# Tuning a nanobody against an Aurantimonas surface protein

The target is an RT0821/Lpp0805 family surface protein from Aurantimonas sp. CSK15Z-1. The site spans a helix bearing aromatic and glutamine side chains, together with neighbouring strands and loops that carry several charges.

Target sequence: MARLFRFLLLATATLAVAGCQTSGSLTASGASAEGAAGLGDGLIGRVAGVRVPTNARGQALLAEYQALQFGTAGQVVAWSAGGLRGTVTPTQLYRVGSQECRGYVQSVVAGGTESKVMGTACRTEGGQWTLVA

Starting nanobody: QVQLVETGGGLVQAGGSLRLSCVASGGTDSIESTGWFRQAPGKERDFVAGITLSGGGTYYQDSVKGRFTISRDNAKNTVYLQMNSLKPEDTAVYYCKARSFSSENEYREDGVWGRGTLVTVSS

Folding the sequences together gives this model.
Amino acid sequence: MARLFRFLLLATATLAVAGCQTSGSLTASGASAEGAAGLGDGLIGRVAGVRVPTNARGQALLAEYQALQFGTAGQVVAWSAGGLRGTVTPTQLYRVGSQECRGYVQSVVAGGTESKVMGTACRTEGGQWTLVA
Amino acid sequence: QVQLVETGGGLVQAGGSLRLSCVASGGTDSIESTGWFRQAPGKERDFVAGITLSGGGTYYQDSVKGRFTISRDNAKNTVYLQMNSLKPEDTAVYYCKARSFSSENEYREDGVWGRGTLVTVSS
Repeated sequence: MARLFRFLLLATATLAVAGCQTSGSLTASGASAEGAAGLGDGLIGRVAGVRVPTNARGQALLAEYQALQFGTAGQVVAWSAGGLRGTVTPTQLYRVGSQECRGYVQSVVAGGTESKVMGTACRTEGGQWTLVA
Repeated sequence: QVQLVETGGGLVQAGGSLRLSCVASGGTDSIESTGWFRQAPGKERDFVAGITLSGGGTYYQDSVKGRFTISRDNAKNTVYLQMNSLKPEDTAVYYCKARSFSSENEYREDGVWGRGTLVTVSS
């Protein structure tokens, strides 16, 4: 009983470690990737026809979170990693029931070709941003 | 109504340090995140660093990562930006922005801005 519960707790902790603690010397205050966890694969995961390396996915996800949480509507958030360049642009915040929402656009340039994906993320008070469309 | 005041700006030589403060007053219990932004002459206001209330997550623009540190003192309703290894390109007016979760059905802007504090980094 107790050993199985400890293994289940460790399994959930490994998700946090794998997603949130890739930068090596993280301290207790190094939870930067935690805010992006609710986005899952993000809009970057929906970009077709482009190979997006793991380090570029991470930077794109952080840019999506930065745009959603801290961005002003229309303000471009740029990122570059893994030989790719991208931007994330949020729209105005609006309310749906108990959630606040905003649309946003992830754009990726690879080999001179631009690929764009649009989506909407929402969150409740104190909650994480989740991609809903 | 939340009000923000930035302090700590000034003139400093390249390689030097400054600590900016963003003091919040008014309905501060509703603040969920605070960000620092900067605007150099003739440029748009750019994100610098941000901090969330719950979880203590910190976020940095790549150009300041490793040089700037954002932190929060909840007892003083103050968010700090420690700026080390300053460069002439860090010269700007620095603004803080506080964001609260919207509780109204009516669409609103997504934050409250301070008036800004000037940082000048000389070579």

Every structure here, and every gain, loss or tie, is computed rather than measured. Numbering runs sequentially along each chain, not by an antibody scheme. Residues belong to the binder unless marked as the target's.

At the start, the nanobody's CDR1 and CDR2 loops and framework residue F47 meet the helix around target Q69 and F70. CDR3 reaches across to target L93, R95 and E100.

## 1. Y59F

In CDR2, Y59 rests against target S32, Y65 and F70. What happens when it loses its hydroxyl?

Prediction: Binding is improved, and this design becomes the current lead. F59 keeps those neighbours and adds target L62 and Q66, while the pose shifts and F101 gives up some contacts. The less polar ring probably suits this partly hydrophobic helix face better than tyrosine does.

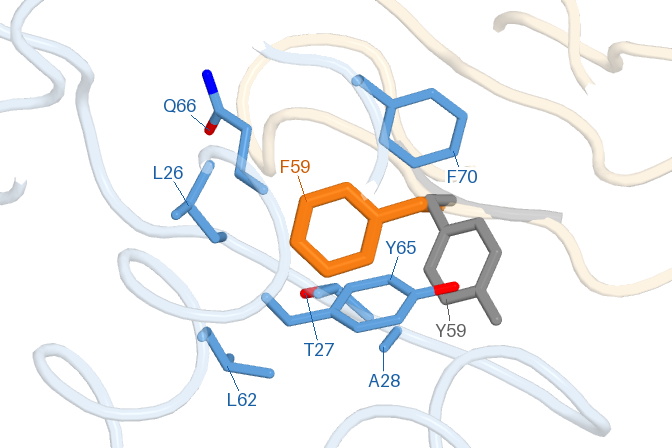
Y59F, with the old side chain in gray laid onto the new pose, the new one in orange, and target residues including L62, Y65, Q66 and F70 in blue. Each close-up shows one of several predicted models, with close polar atoms joined by dashes; the description keeps to bonds found in a majority of the models.

## 2. G55S/R99F

G55 in CDR2 has no stable contact. R99 in CDR3 hydrogen-bonds to the backbone of target Q69 and touches target L93, but lies near the like charge of target R102. How do serine and phenylalanine fare in their places?

Prediction: Binding is sharply reduced, and no reliable pose emerges. Phenylalanine cannot supply arginine's hydrogen bond, a plausible cause, although G55S may contribute.

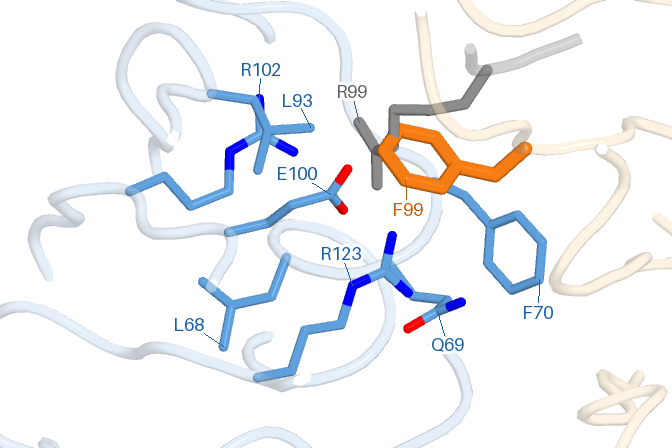
R99F beside target Q69, L93, E100 and R102.

## 3. R99I

Does isoleucine alone serve where R99 meets target Q69 and L93?

Prediction: Modelled binding is again greatly reduced, with the complex left uncertain. This time position 99 is isolated. Arginine's reach and polar tip seem to outweigh any repulsion from target R102.

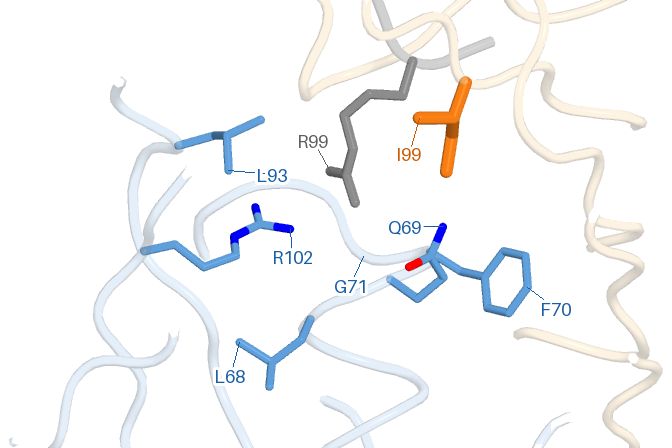
R99I with target Q69, F70, L93 and R102.

## 4. F59G/R108K

F59 lies along the target helix, and R108 in CDR3 makes a backbone hydrogen bond to target Q92. What follows from removing the ring and exchanging arginine for lysine?

Prediction: The pair strongly reduces predicted binding. G59 only grazes target S32, Q66 and F70, and K108 finds no lasting partner. The pose shifts, and K97 loses hydrogen bonds to target G71 and T72. Lost packing at 59 is a likely cause, but the substitutions are not separated.

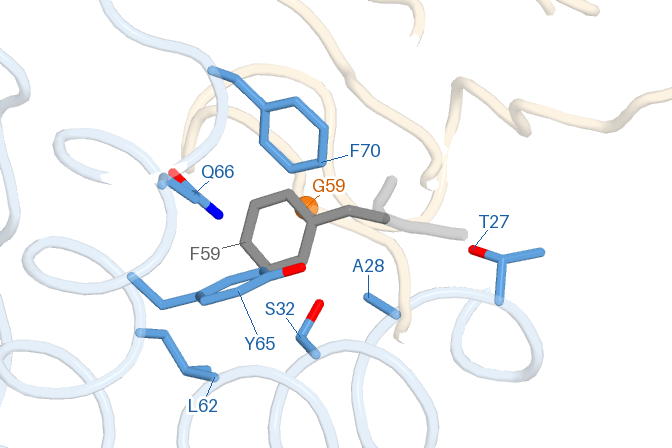
F59G facing target L62, Y65, Q66 and F70.

## 5. G56E/G57R

These CDR2 glycines brush target A31, with G57 also near target S32. What do long, charged side chains do here?

Prediction: Binding is heavily reduced, and the nanobody has no dependable placement. The loop may need glycine's small size or backbone freedom at one or both positions.

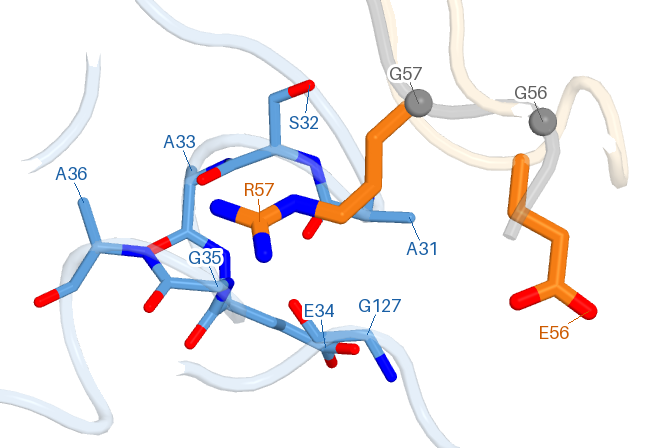
G56E/G57R laid onto the earlier pose, near target A31, S32 and E34.

## 6. T52N/G57N

In CDR2, T52 leans on target Q69, while G57 skims target A31 and S32. How does a neutral, polar asparagine at each position compare?

Prediction: Expected binding is much reduced. Without a trustworthy pose there are no new contacts to inspect, though crowding near target Q69 or a distorted loop could be responsible.

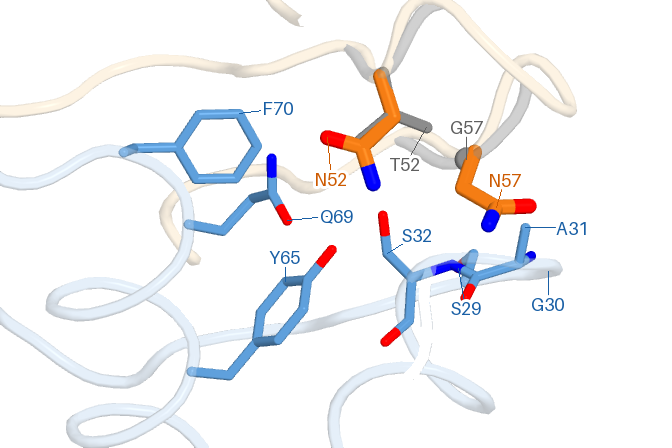
T52N/G57N laid onto the earlier pose, with target A31, S32 and Q69.

## 7. G57R/T58L

G57 lightly touches target A31 and S32, as its neighbour T58 does target S29 and S32. What is the effect of enlarging both?

Prediction: Binding is steeply reduced, with no convincing complex. Designs 5 to 7 all replace G57, which suggests that this glycine matters, although each carries a second substitution.

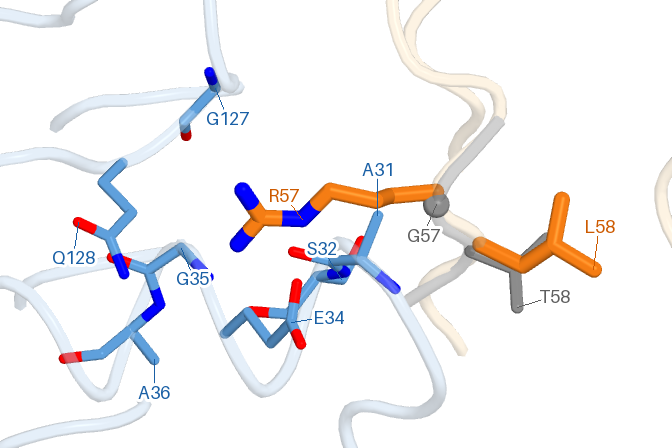
G57R/T58L laid onto the earlier pose, near target A31, S32 and G127.

## 8. F101W/R108P

In CDR3, F101 contacts target R95 and E100, and R108 has its backbone bond to target Q92. What comes of a larger ring and a proline?

Prediction: Binding is improved, and both substitutions join Y59F in the current lead. W101 spreads over target Q99, E100 and R123 to E125, while P108 nestles against target L93, Y94, R95 and E100. S102 and E106 gain backbone hydrogen bonds to target R95, and Y107 meets target Y94. A broader ring and a stiffer loop may both help, but neither can be credited alone.

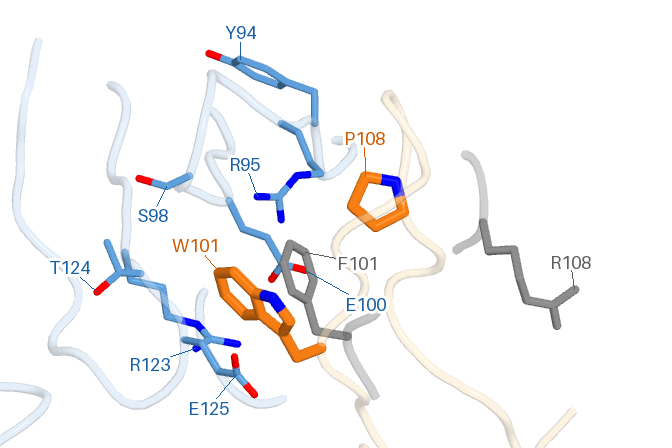
F101W/R108P with target Y94, R95, E100 and R123, the old binder laid onto the new pose.

## 9. T58Y/F59Y

T58 scarcely reaches target S32, while F59 now contacts target L26, S32 and the helix. How do two tyrosines perform?

Prediction: They reduce computed binding. Y58 only brushes target G30 and S32, and Y59 leaves the helix for target A31. Losing the helix contact probably hurts, and the result agrees with design 1, though Y58 may share responsibility.

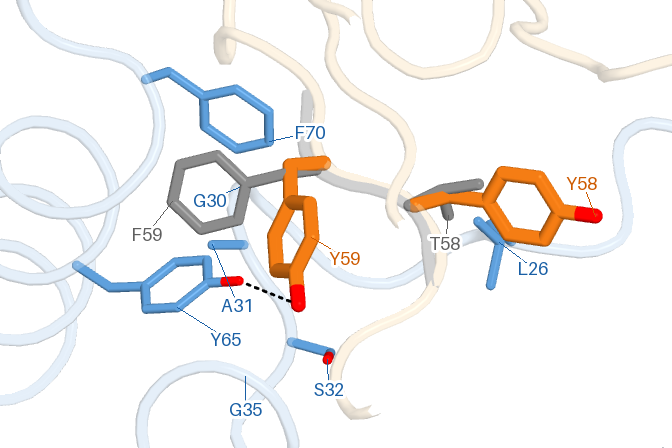
T58Y/F59Y with target A31, S32, Y65 and F70, the old binder laid onto the new pose.

## 10. S33G/S102A

S33 in CDR1 hydrogen-bonds to target Q69, and S102 in CDR3 bonds through its backbone to target R95. Do their hydroxyls matter?

Prediction: Binding is severely reduced, and the pose becomes unreliable. S33G is the likelier cause, since alanine at 102 could still make a backbone bond, but neither is tested alone.

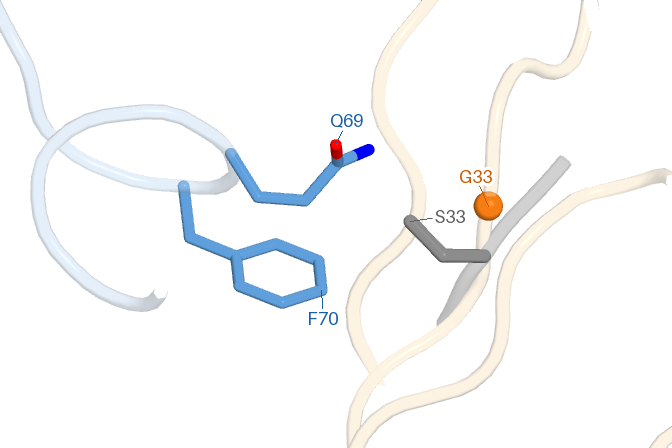
S33G next to target Q69 and F70.

## 11. Y107G

Y107 in CDR3 rests on target Y94. What if its side chain is removed?

Prediction: Modelled binding is greatly reduced. G107 makes no persistent contact, and hydrogen bonds from K97 to target F70 and from E106 to target R95 disappear. Either the missing ring or a floppier loop could explain this.

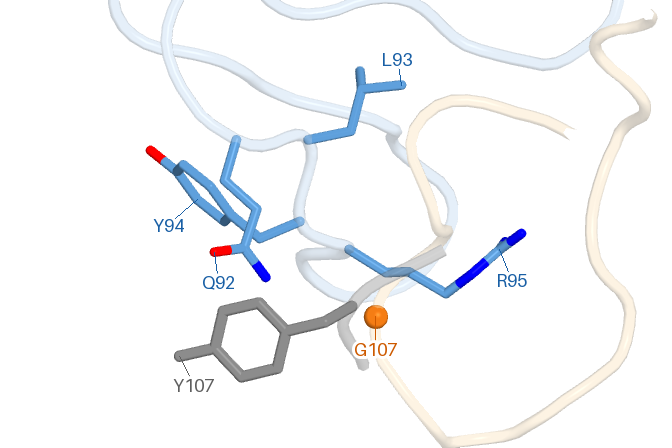
Y107G alongside target Q92, L93, Y94 and R95.

## 12. T58S/F59T

T58 still grazes target S32, and F59 covers target L26, S32, L62, Y65, Q66 and F70. What happens with a smaller, hydroxyl-bearing residue at each?

Prediction: Binding is improved, and the current lead takes both substitutions. S58 has no regular contact. T59 stays against target Y65, Q66 and F70 and hydrogen-bonds to that glutamine, as does the backbone of Y60. Framework F37 gains contact with target Q75. The smaller pair may let the nanobody settle closer, trading ring contacts for hydrogen bonds.

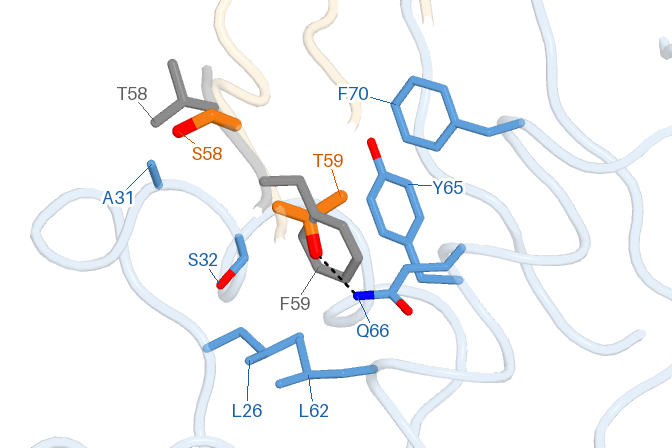
T58S/F59T with target S32, Y65, Q66 and F70.

## 13. S58T

S58 has no steady partner on the target. Does restoring threonine's methyl group make a difference?

Prediction: Binding is sharply reduced. T58 gains backbone hydrogen bonds with target S32, and binder E32 bonds to target Q69. However, T59 loses its bond to target Q66, S33 its contact with target F70, and F37 its contact with target Q75. Serine therefore matters alongside T59, perhaps by allowing its neighbours to seat properly.

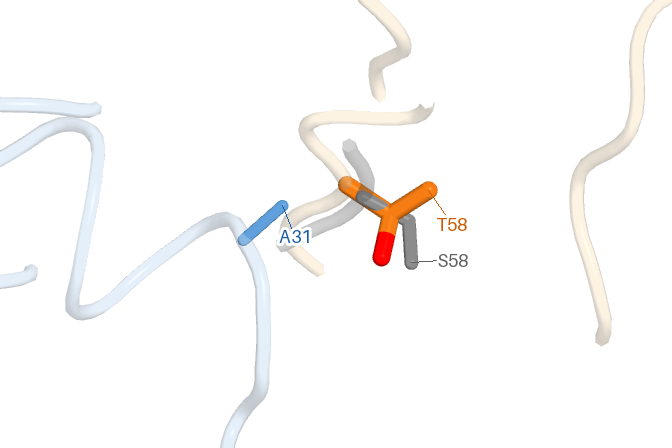
S58T near target A31.

## 14. I51V/R99Y

I51 in CDR2 just reaches target F70. R99 keeps its contacts with target Q69 and L93, and now forms a salt bridge with target E100, close to target R123. How do valine and tyrosine compare?

Prediction: Expected binding is strongly reduced, leaving no credible pose. I51V may contribute, but every replacement of R99 has fared similarly, suggesting that its charge and hydrogen bonding are hard to replace.

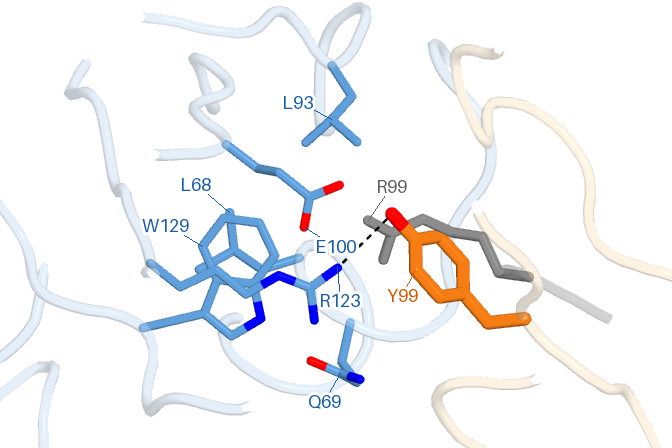
R99Y among target Q69, L93, E100 and R123.

## 15. T52S/Y107S

T52 sits against target Q69, and Y107 against target Q92 and Y94. What results when both become serine?

Prediction: Binding is essentially unchanged, and the current lead stays. S52 lightly touches target Y65, Q69 and F70, while S107 has no stable contact. E106 loses its bond to target R95, but S102 gains one, E32 bonds to target Q69 and escapes the like charge of target E100, and S54 meets target G126. These gains may offset the losses. The ring at 107 appears dispensable here, so design 11 may partly reflect glycine's flexibility.

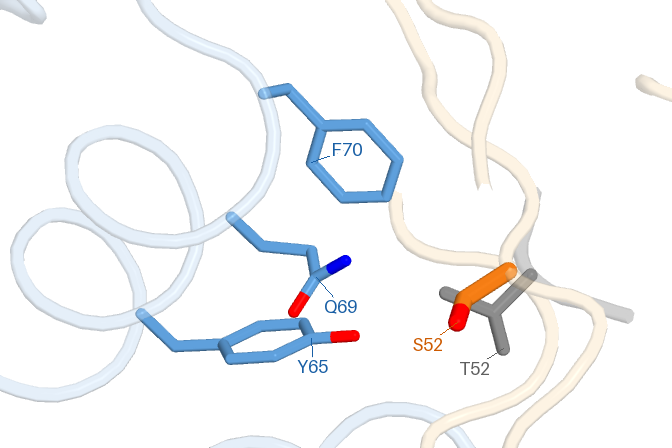
T52S beside target Y65, Q69 and F70.

## The resulting nanobody

The best design is T58S/Y59T/F101W/R108P relative to the start. Its predicted binding is greatly improved, and its interface is modelled with confidence.

Final sequence: QVQLVETGGGLVQAGGSLRLSCVASGGTDSIESTGWFRQAPGKERDFVAGITLSGGGSTYQDSVKGRFTISRDNAKNTVYLQMNSLKPEDTAVYYCKARSWSSENEYPEDGVWGRGTLVTVSS

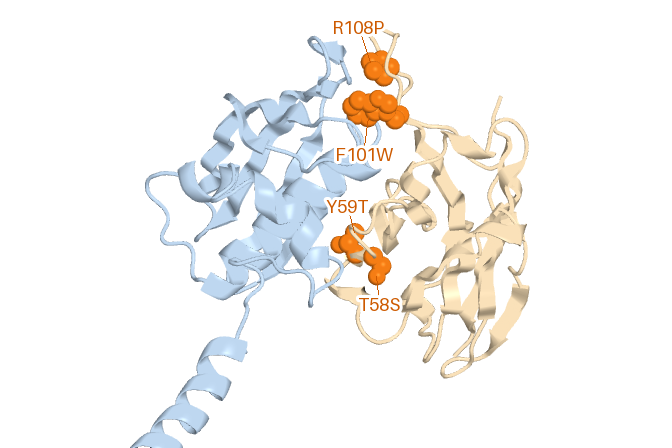
The whole final complex, with the target in pale blue, the binder in pale orange and side chains that differ from the start as orange spheres.

## What this target wants

At the helix, the predictions favor compact hydrogen-bonding residues: S33 for target Q69, and T59, paired with S58, for target Q66. Framework F37 and F47 lie against target F70, and K97 bonds to target F70, G71 and T72, although these binder positions are never varied.

In CDR3 they favor arginine at 99, linking target Q69 and E100. They also favor the combination of a broad tryptophan at 101, over target R123 to E125, and proline at 108, against target L93 to R95.

The predictions argue against hydrophobic or aromatic residues at 99, glycine at 107, and threonine at 58 beside T59. Less certainly, because the evidence comes from paired substitutions, they also discourage replacing G57 or cutting positions 33 and 59 down to glycine.